The starting design is an antibody Fv set against a helical surface of the Staphylococcus cell division protein ZapA. Its heavy chain (HC) supplies most of the interface, with the light chain (LC) alongside.

Target sequence: MKNVRPEVVTKGKVLVEMAHYGGRLSAYRNIVDLICEKKDEVENNSEVYVVLNSLLNQVSENYNEACELEVRANHDLNEIFEQEKNALSQADQSEDNA

Starting design: VH: QVQLQESGAEVMKPGASVKISCKATGYDFSGYYMEWVKQRPGHGLEWIGEIYPDNGLTYYNEKFKGKATFTADTSSNTAYMQLSSLTSEDSAVYYCARGAAALYYWGQGTTLTVSS VL: DIELTQSPATLSVTPGDSVSLSCRASQSAGNYVHWYQQKSHESPRLLIKYATTLESGIPSRFSGSGSGTDFTLSINSVETEDFGMYFCQQSYGSPLTFGGGTKLEIK

In silico complex, binder last:
């Protein structure tokens, strides 16, 4: 697509980011669930339990980062839609005045 | 046996704040996500958000950002949810539950009534 | 948000009947749908996880099926202890969401 307007490219990037992080959040939550099920099957002092806790802590941090990025992406998308809505309203007013 | 014991019923005036507790026994409290759920009488359930007590990281349903605040005290194995600027829309039963994808164990629920 | 629509709202049956409860998602939830029972004055109890997996301690007369947007909870030969509310919940998307519930009541 030649000469795609910058605001269309920005919308496309935001939509891709939201799809990407949305899918990741689903995966992280289900991985957390699996880790916790396995923790329930072993002794709290076992080496396996310690490893599962370490993995869960890392997954929790990655999950929190992904949540923050999803919130940011959704905000940016709403800003873009508001800007486009306002531009269409201004175009209508210009046409009426002409 | 996993048990989640919530604090007792609350009656509050609009504009106040309330803190609901959830004491966990029978498992390693810090190592499992705690979820919070709202149920209005005779209606469905709404997920409020979650906390991982080991690192204190929280994630909120956008609808409840600014309304709910989660904390956890690993020395007492107790999770807390504070609700601020109460309105009649906050009148509900509130549950804590151990998550994360499915909600495996539930507290008994805390009834909050907000009336003028 | 992924909306979950449960039907019917109320299901009146006689003990011994077999029933199916529907949960439909507004967009795909994969197999990340879970089912709960809530009896009067009690907290919810997990019955089925991941659409089809029976939770430990739940009677085998309960079963789940479906994927994507269309999910079913089945109860073979309803017993008197089964009456109450049933909720579906999805964990595919954020936020987690619940269906509006189906009341299973005695005819």
């Amino acid at each position: 697509m030649k000469n795609v307007r910058p605001e269309v490219v920005t919308k496309g990037k935001v939509l891709v980011e939201m799809a990407h992080y949305g899918g990741r959040l689903s995966a992280y939550r289900n991985i957390v669930d699996l880790i916790c099920e396995k923790k329930d099957e072993v002794e709290n002092n076992s080496e396996v339990y310690v490893v599962l806790n370490s993995l869960l802590n890392q997954v929790s941090e990655n999950y929190n980062e992904a949540c923050e990025l999803e919130v940011r992406a959704n905000h940016d998308l709403n800003e873009i839609f508001e800007q486009e809505k306002n531009a269409l309203s201004q175009a209508d007013q210009s046409e009426d005045n002409a | 046996q996993v048990q989640l014991q919530e604090s007792g019923a609350e009656v509050m005036k609009p504009g106040a704040s309330v803190k609901i507790s959830c004491k966990a026994t029978g498992y390693d409290f810090s190592g499992y996500y705690m979820e919070w759920v709202k149920q209005r009488p005779g209606h469905g359930l709404e997920w409020i958000g979650e906390i991982y007590p080991d690192n204190g990281l929280t994630y909120y349903n956008e609808k409840f950002k600014g309304k709910a605040t989660f904390t956890a005290d690993t020395s007492s194995n107790t999770a807390y949810m504070q609700l601020s600027s109460l309105t009649s829309e906050d009148s509900a039963v509130y549950y804590c539950a151990r998550g994360a994808a499915a909600l495996y164990y539930w507290g008994q629920g805390t009834t909050l009534t907000v009336s003028s | 948000d992924i909306e979950l629509t449960q039907s019917p709202a109320t299901l009146s049956v006689t003990p011994g009947d077999s029933v199916s409860l529907s949960c439909r998602a507004s967009q795909s939830a994969g197999n990340y749908v879970h089912w709960y029972q809530q009896k009067s004055h009690e907290s919810p109890r997990l019955l089925i996880k991941y659409a089809t997996t029976l939770e430990s301690g739940i009677p085998s007369r309960f079963s789940g099926s479906g994927s994507g947007t269309d999910f079913t909870l089945s109860i073979n030969s309803v017993e008197t202890e089964d009456f109450g509310m049933y909720f579906c919940q999805q964990s595919y998307g954020s936020p987690l969401t619940f269906g509006g519930g189906t009341k299973l009541e005695i005819k």

Residues are numbered sequentially along each chain, not by an antibody scheme. CDR-H1 lies against target C36, K39, D40 and Y49, while CDR-H2 follows the target helix from L56 to C67. CDR-H3 and the LC meet around target R29, N30 and D33.

All structures and changes in binding here come from computation, not experiment. Each mutant is made from, and compared with, the template: the best design so far.

## HC R98T

HC R98T is predicted to bind worse. The CDR-H3 arginine forms a salt bridge with target D40, which short, uncharged threonine cannot reproduce. The mutant has no reliable pose, so blaming the lost bridge is an inference.

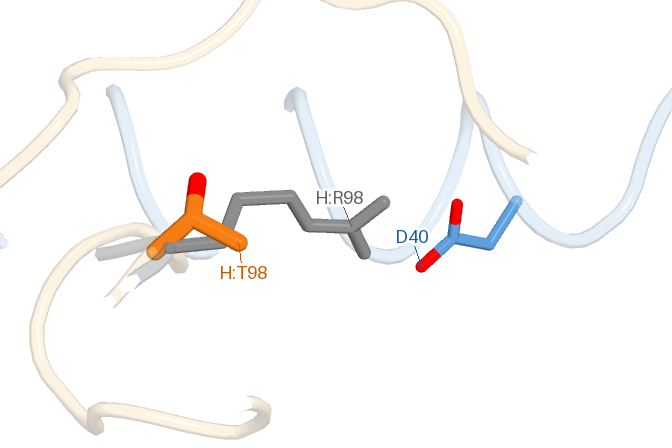
HC R98T overlaid on the template's pose near target D40, with the old side chain gray, the new one orange and target residues blue. Only one of the repeated predictions is pictured each time, with dashes for its possible hydrogen bonds; the text goes by what most predictions agree on, which may be fewer bonds.

## LC T52S

The predicted effect of LC T52S is neutral. Neither residue makes a stable target contact from this CDR-L2 position. The hydrogen bond from LC Y50 to target N30 disappears without evident cost.

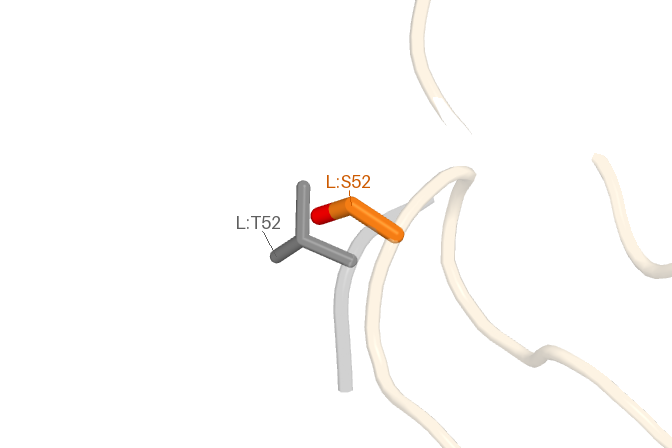
LC T52S, with no target residue close enough to draw.

## HC T58S

HC T58S also leaves predicted binding essentially unchanged. Threonine and serine both just graze target N64 from CDR-H2, so the missing methyl group probably contributes little.

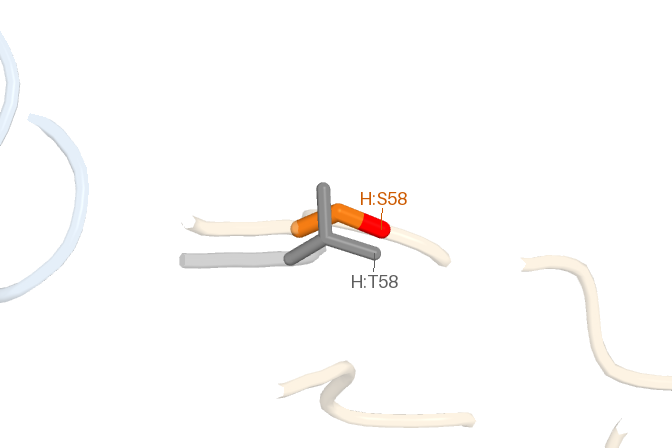
HC T58S, with no target residue within drawing range.

## HC Y32K

HC Y32K is computed to be unfavorable. The CDR-H1 tyrosine packs against target C36, K39 and D40 and hydrogen-bonds to D40. Lysine might pair with that aspartate, but it lacks the ring and brings positive charge near target K39. With no dependable pose for the mutant, this explanation is tentative.

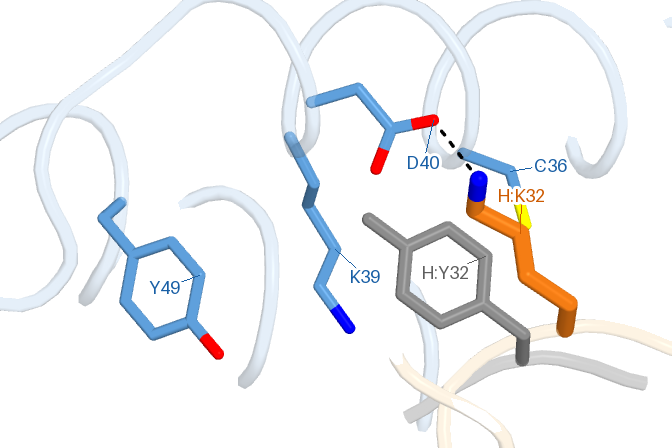
HC Y32K beside target C36, K39, D40 and Y49.

## HC Y59M

HC Y59M is predicted to be neutral. Methionine keeps this CDR-H2 position's contact with target C67 and adds target Y63, while LC Y50 loses its hydrogen bond to target N30. A flexible hydrophobic side chain apparently serves as well as the ring.

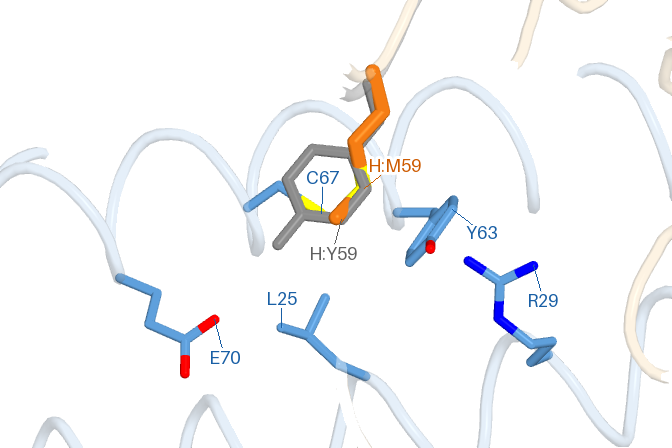
HC Y59M with nearby target residues, including Y63 and C67.

## LC Y32N

LC Y32N is a far better predicted binder. In CDR-L1, tyrosine only rests against target N30, whereas asparagine hydrogen-bonds to both target S26 and N30. A compact amide, able to donate and accept hydrogen bonds, seems to suit this polar patch better than a bulky ring. This mutant becomes the template.

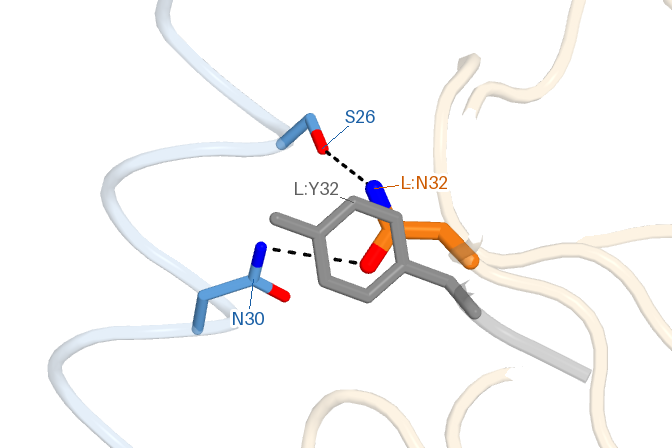
LC Y32N next to target S26 and N30.

## HC A102P

HC A102P makes no appreciable difference to predicted binding. The CDR-H3 alanine hydrogen-bonds to target D33 through its backbone; proline has no amide hydrogen and only brushes D33. HC A100 and A101 lose their backbone bonds to D33 too, and HC Y33 its bond to target S60. The contacts do not explain why these losses are tolerated.

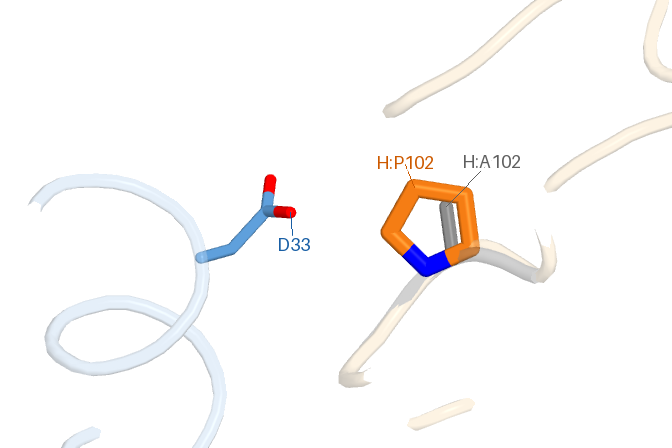
HC A102P next to target D33.

## HC Y52V

HC Y52V is predicted to be strongly deleterious. The CDR-H2 tyrosine lies across target L56, N57 and S60 and hydrogen-bonds to N57. The mutant cannot be placed with confidence, but valine presumably offers too little surface, and it has no hydroxyl.

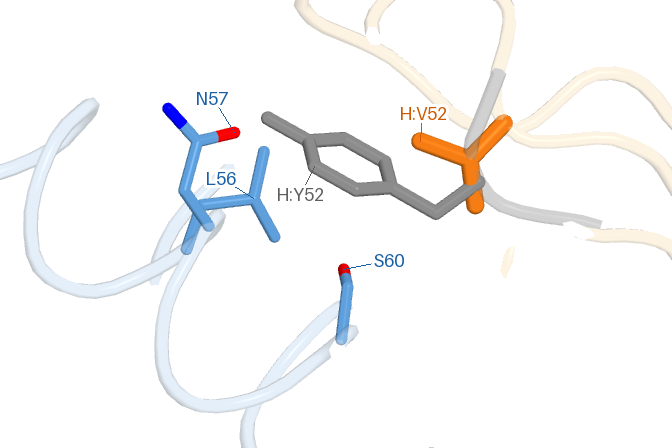
HC Y52V facing target L56, N57 and S60.

## LC S91D

LC S91D is computed to be neutral. The CDR-L3 serine lightly touches target S26 and R29, while aspartate gains a salt bridge and a backbone hydrogen bond with R29. The cost of stripping water from the charges may cancel the gain.

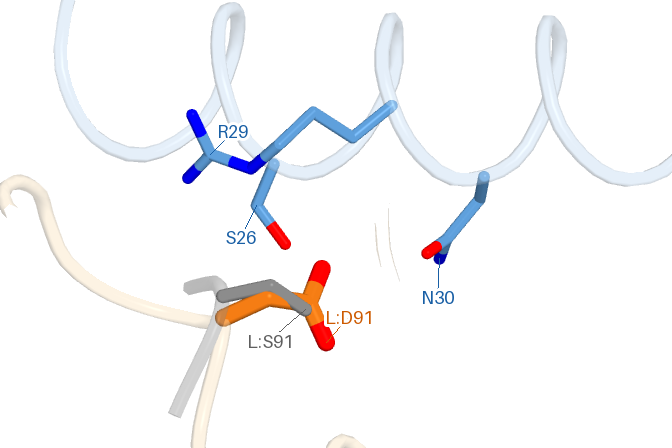
LC S91D among target S26, R29 and N30.

## HC G31L

For HC G31L, the predicted effect is negative. Leucine preserves the CDR-H1 backbone hydrogen bond to target K39 and adds packing against target N53. However, HC D28 stops packing against target Y49, and HC Y32 against target D40. The added side chain may unsettle its neighbors.

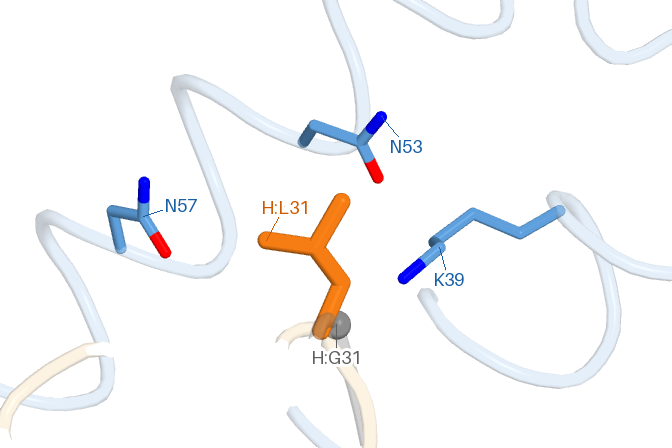
HC G31L near target K39, N53 and N57.

## LC S91Y

LC S91Y is a poorer predicted binder. Where serine makes only glancing contact, tyrosine packs against target R29, bonds to it through the backbone and hydrogen-bonds to target Y63. LC Y92 and S94 also gain bonds to R29.

In exchange, LC L96 loses its packing against target R29, HC Y32 its packing against target D40, and HC Y104 trades its hydrogen bond to target D33 for one to E37. Since the smaller aspartate is tolerated, the ring's bulk may be forcing a costly rearrangement.

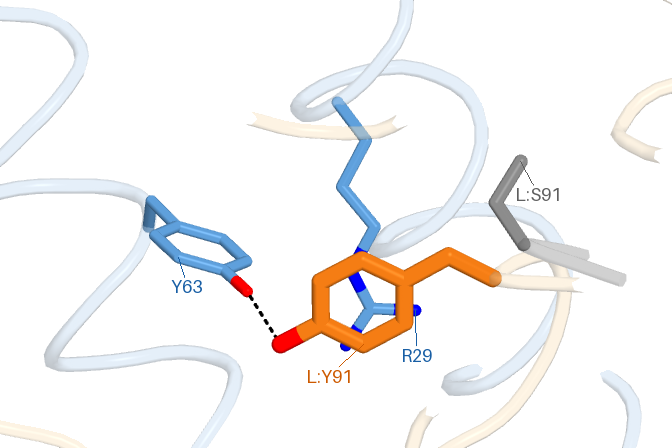
LC S91Y with target R29 and Y63.

## HC Y32A

HC Y32A is predicted to be deleterious. Alanine just reaches target C36, giving up the tyrosine's packing and its hydrogen bond to target D40. HC L57 also loses its packing against target E61. A new salt bridge from HC D28 to target K39 and packing of HC A100 against target R29 apparently cannot replace the ring.

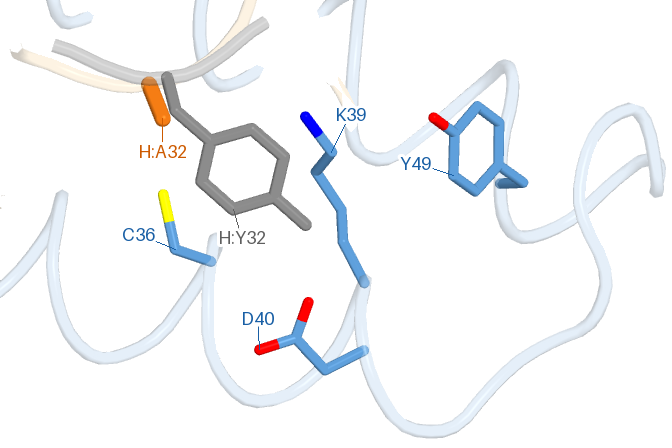
HC Y32A beside target C36, K39, D40 and Y49.

## HC L57K

HC L57K is predicted to bind worse. The CDR-H2 leucine packs against target E61 and N64; lysine retains only N64 and forms no salt bridge with the glutamate. Nonpolar packing seems more useful here than an opposite charge.

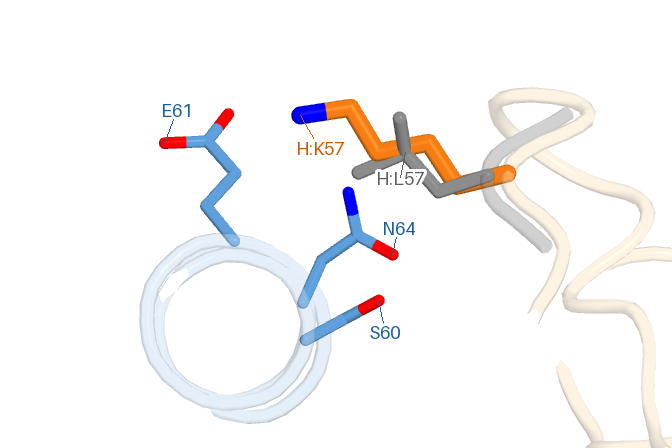
HC L57K near target S60, E61 and N64.

## LC S94G

LC S94G is computed to be favorable. Serine scarcely contacts target L25, while glycine makes a backbone hydrogen bond to target R29. LC S91 gains one too, and LC Y92 settles against target G22 and G23. Glycine's flexibility plausibly lets CDR-L3 fit more closely, outweighing the hydrogen bonds lost from HC Y33 to target S60 and from LC N32 to target S26. The template now carries LC Y32N and S94G.

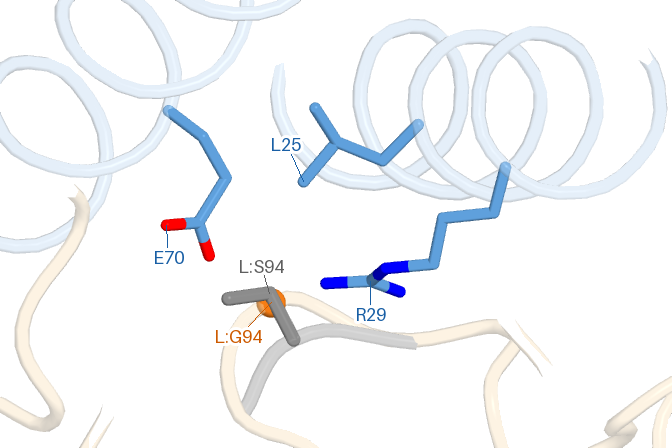
LC S94G near target L25, R29 and E70.

## HC R98Y

HC R98Y is a much poorer predicted binder. Tyrosine reaches target D40, but with an uncharged hydrogen bond in place of the salt bridge, a likely source of the penalty. LC Y92 gains a backbone bond to target S26, while LC Y50 loses its packing against target D33 and LC G93 its backbone bond to target R29.

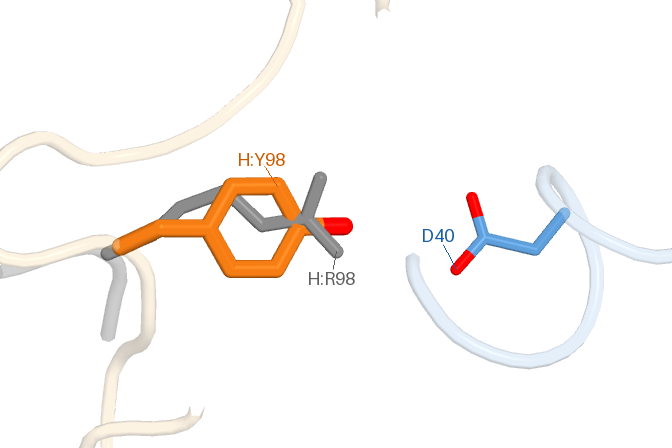
HC R98Y next to target D40.

## HC Y32W

The predicted effect of HC Y32W is strongly negative. Tryptophan packs against target C36, K39 and D40, but the hydrogen bond to D40 is gone. Together with the lysine and alanine mutants, this suggests that the site needs both tyrosine's shape and its hydroxyl.

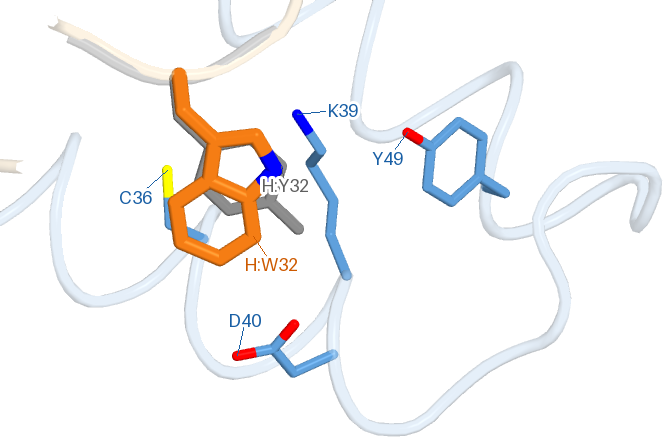
HC Y32W beside target C36, K39, D40 and Y49.

## LC G94Y

LC G94Y is predicted to bind far worse. Tyrosine only skims target L25 and E70 and loses glycine's backbone bond to target R29. LC G93 also releases R29, and LC Y92 leaves target G22 and G23, although HC Y33 regains its bond to target S60. A side chain here probably obstructs the close fit of CDR-L3.

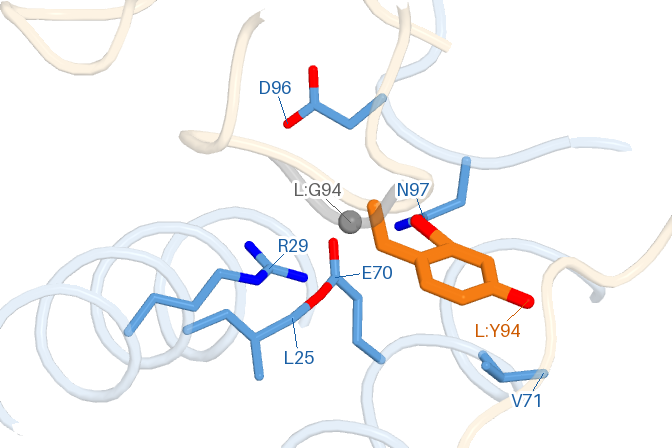
LC G94Y with surrounding target residues, including L25, R29 and E70.

## HC R98K

HC R98K is computed to be unfavorable. Lysine keeps the charge but holds no lasting target contact, and LC Y50 loses its hydrogen bond to target N30. Given the threonine and tyrosine results, pairing with target D40 seems to require arginine's reach and forked guanidinium group.

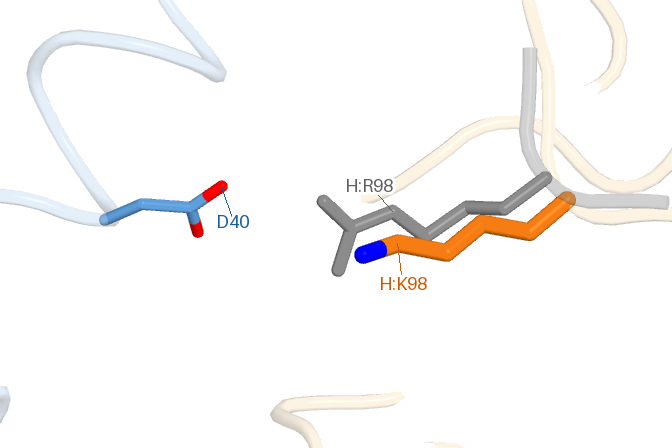
HC R98K next to target D40.

## What the target wants

The best design carries LC Y32N and S94G. It is predicted to bind far better than the starting design, with moderate confidence in its modelled interface.

Final design: VH: QVQLQESGAEVMKPGASVKISCKATGYDFSGYYMEWVKQRPGHGLEWIGEIYPDNGLTYYNEKFKGKATFTADTSSNTAYMQLSSLTSEDSAVYYCARGAAALYYWGQGTTLTVSS VL: DIELTQSPATLSVTPGDSVSLSCRASQSAGNNVHWYQQKSHESPRLLIKYATTLESGIPSRFSGSGSGTDFTLSINSVETEDFGMYFCQQSYGGPLTFGGGTKLEIK

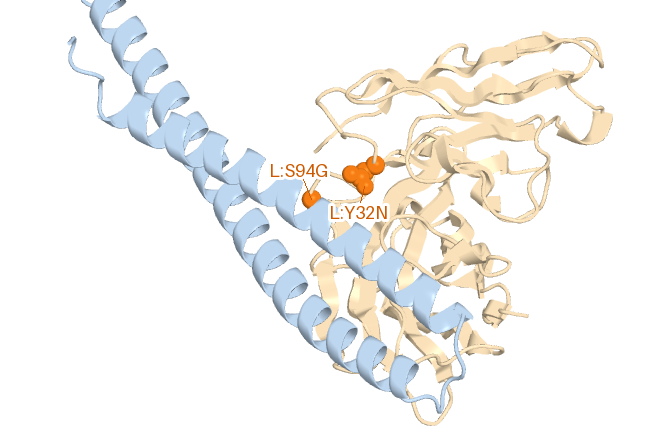
The final complex, with the target pale blue, the binder pale orange and the side chains that differ from the start as orange spheres.

On the HC, the predictions favor keeping R98 for its salt bridge to target D40, Y32 for packing against target C36 and K39 while bonding to D40, and Y52 for covering target L56, N57 and S60. They also prefer glycine to leucine at HC 31, and leucine to lysine at HC 57.

On the LC, they favor small residues: asparagine at 32 to hydrogen-bond with target N30, and glycine at 94 so that the CDR-L3 backbone can engage target R29. LC 52 and HC 58, 59 and 102 tolerate the substitutions tried, as LC 91 does aspartate.

The predictions argue against tyrosine at LC 32, 91 or 94, and against even conservative replacements of HC R98 or Y32. On this surface, extra contacts or a complementary charge do not by themselves improve predicted binding; the side chain also has to fit.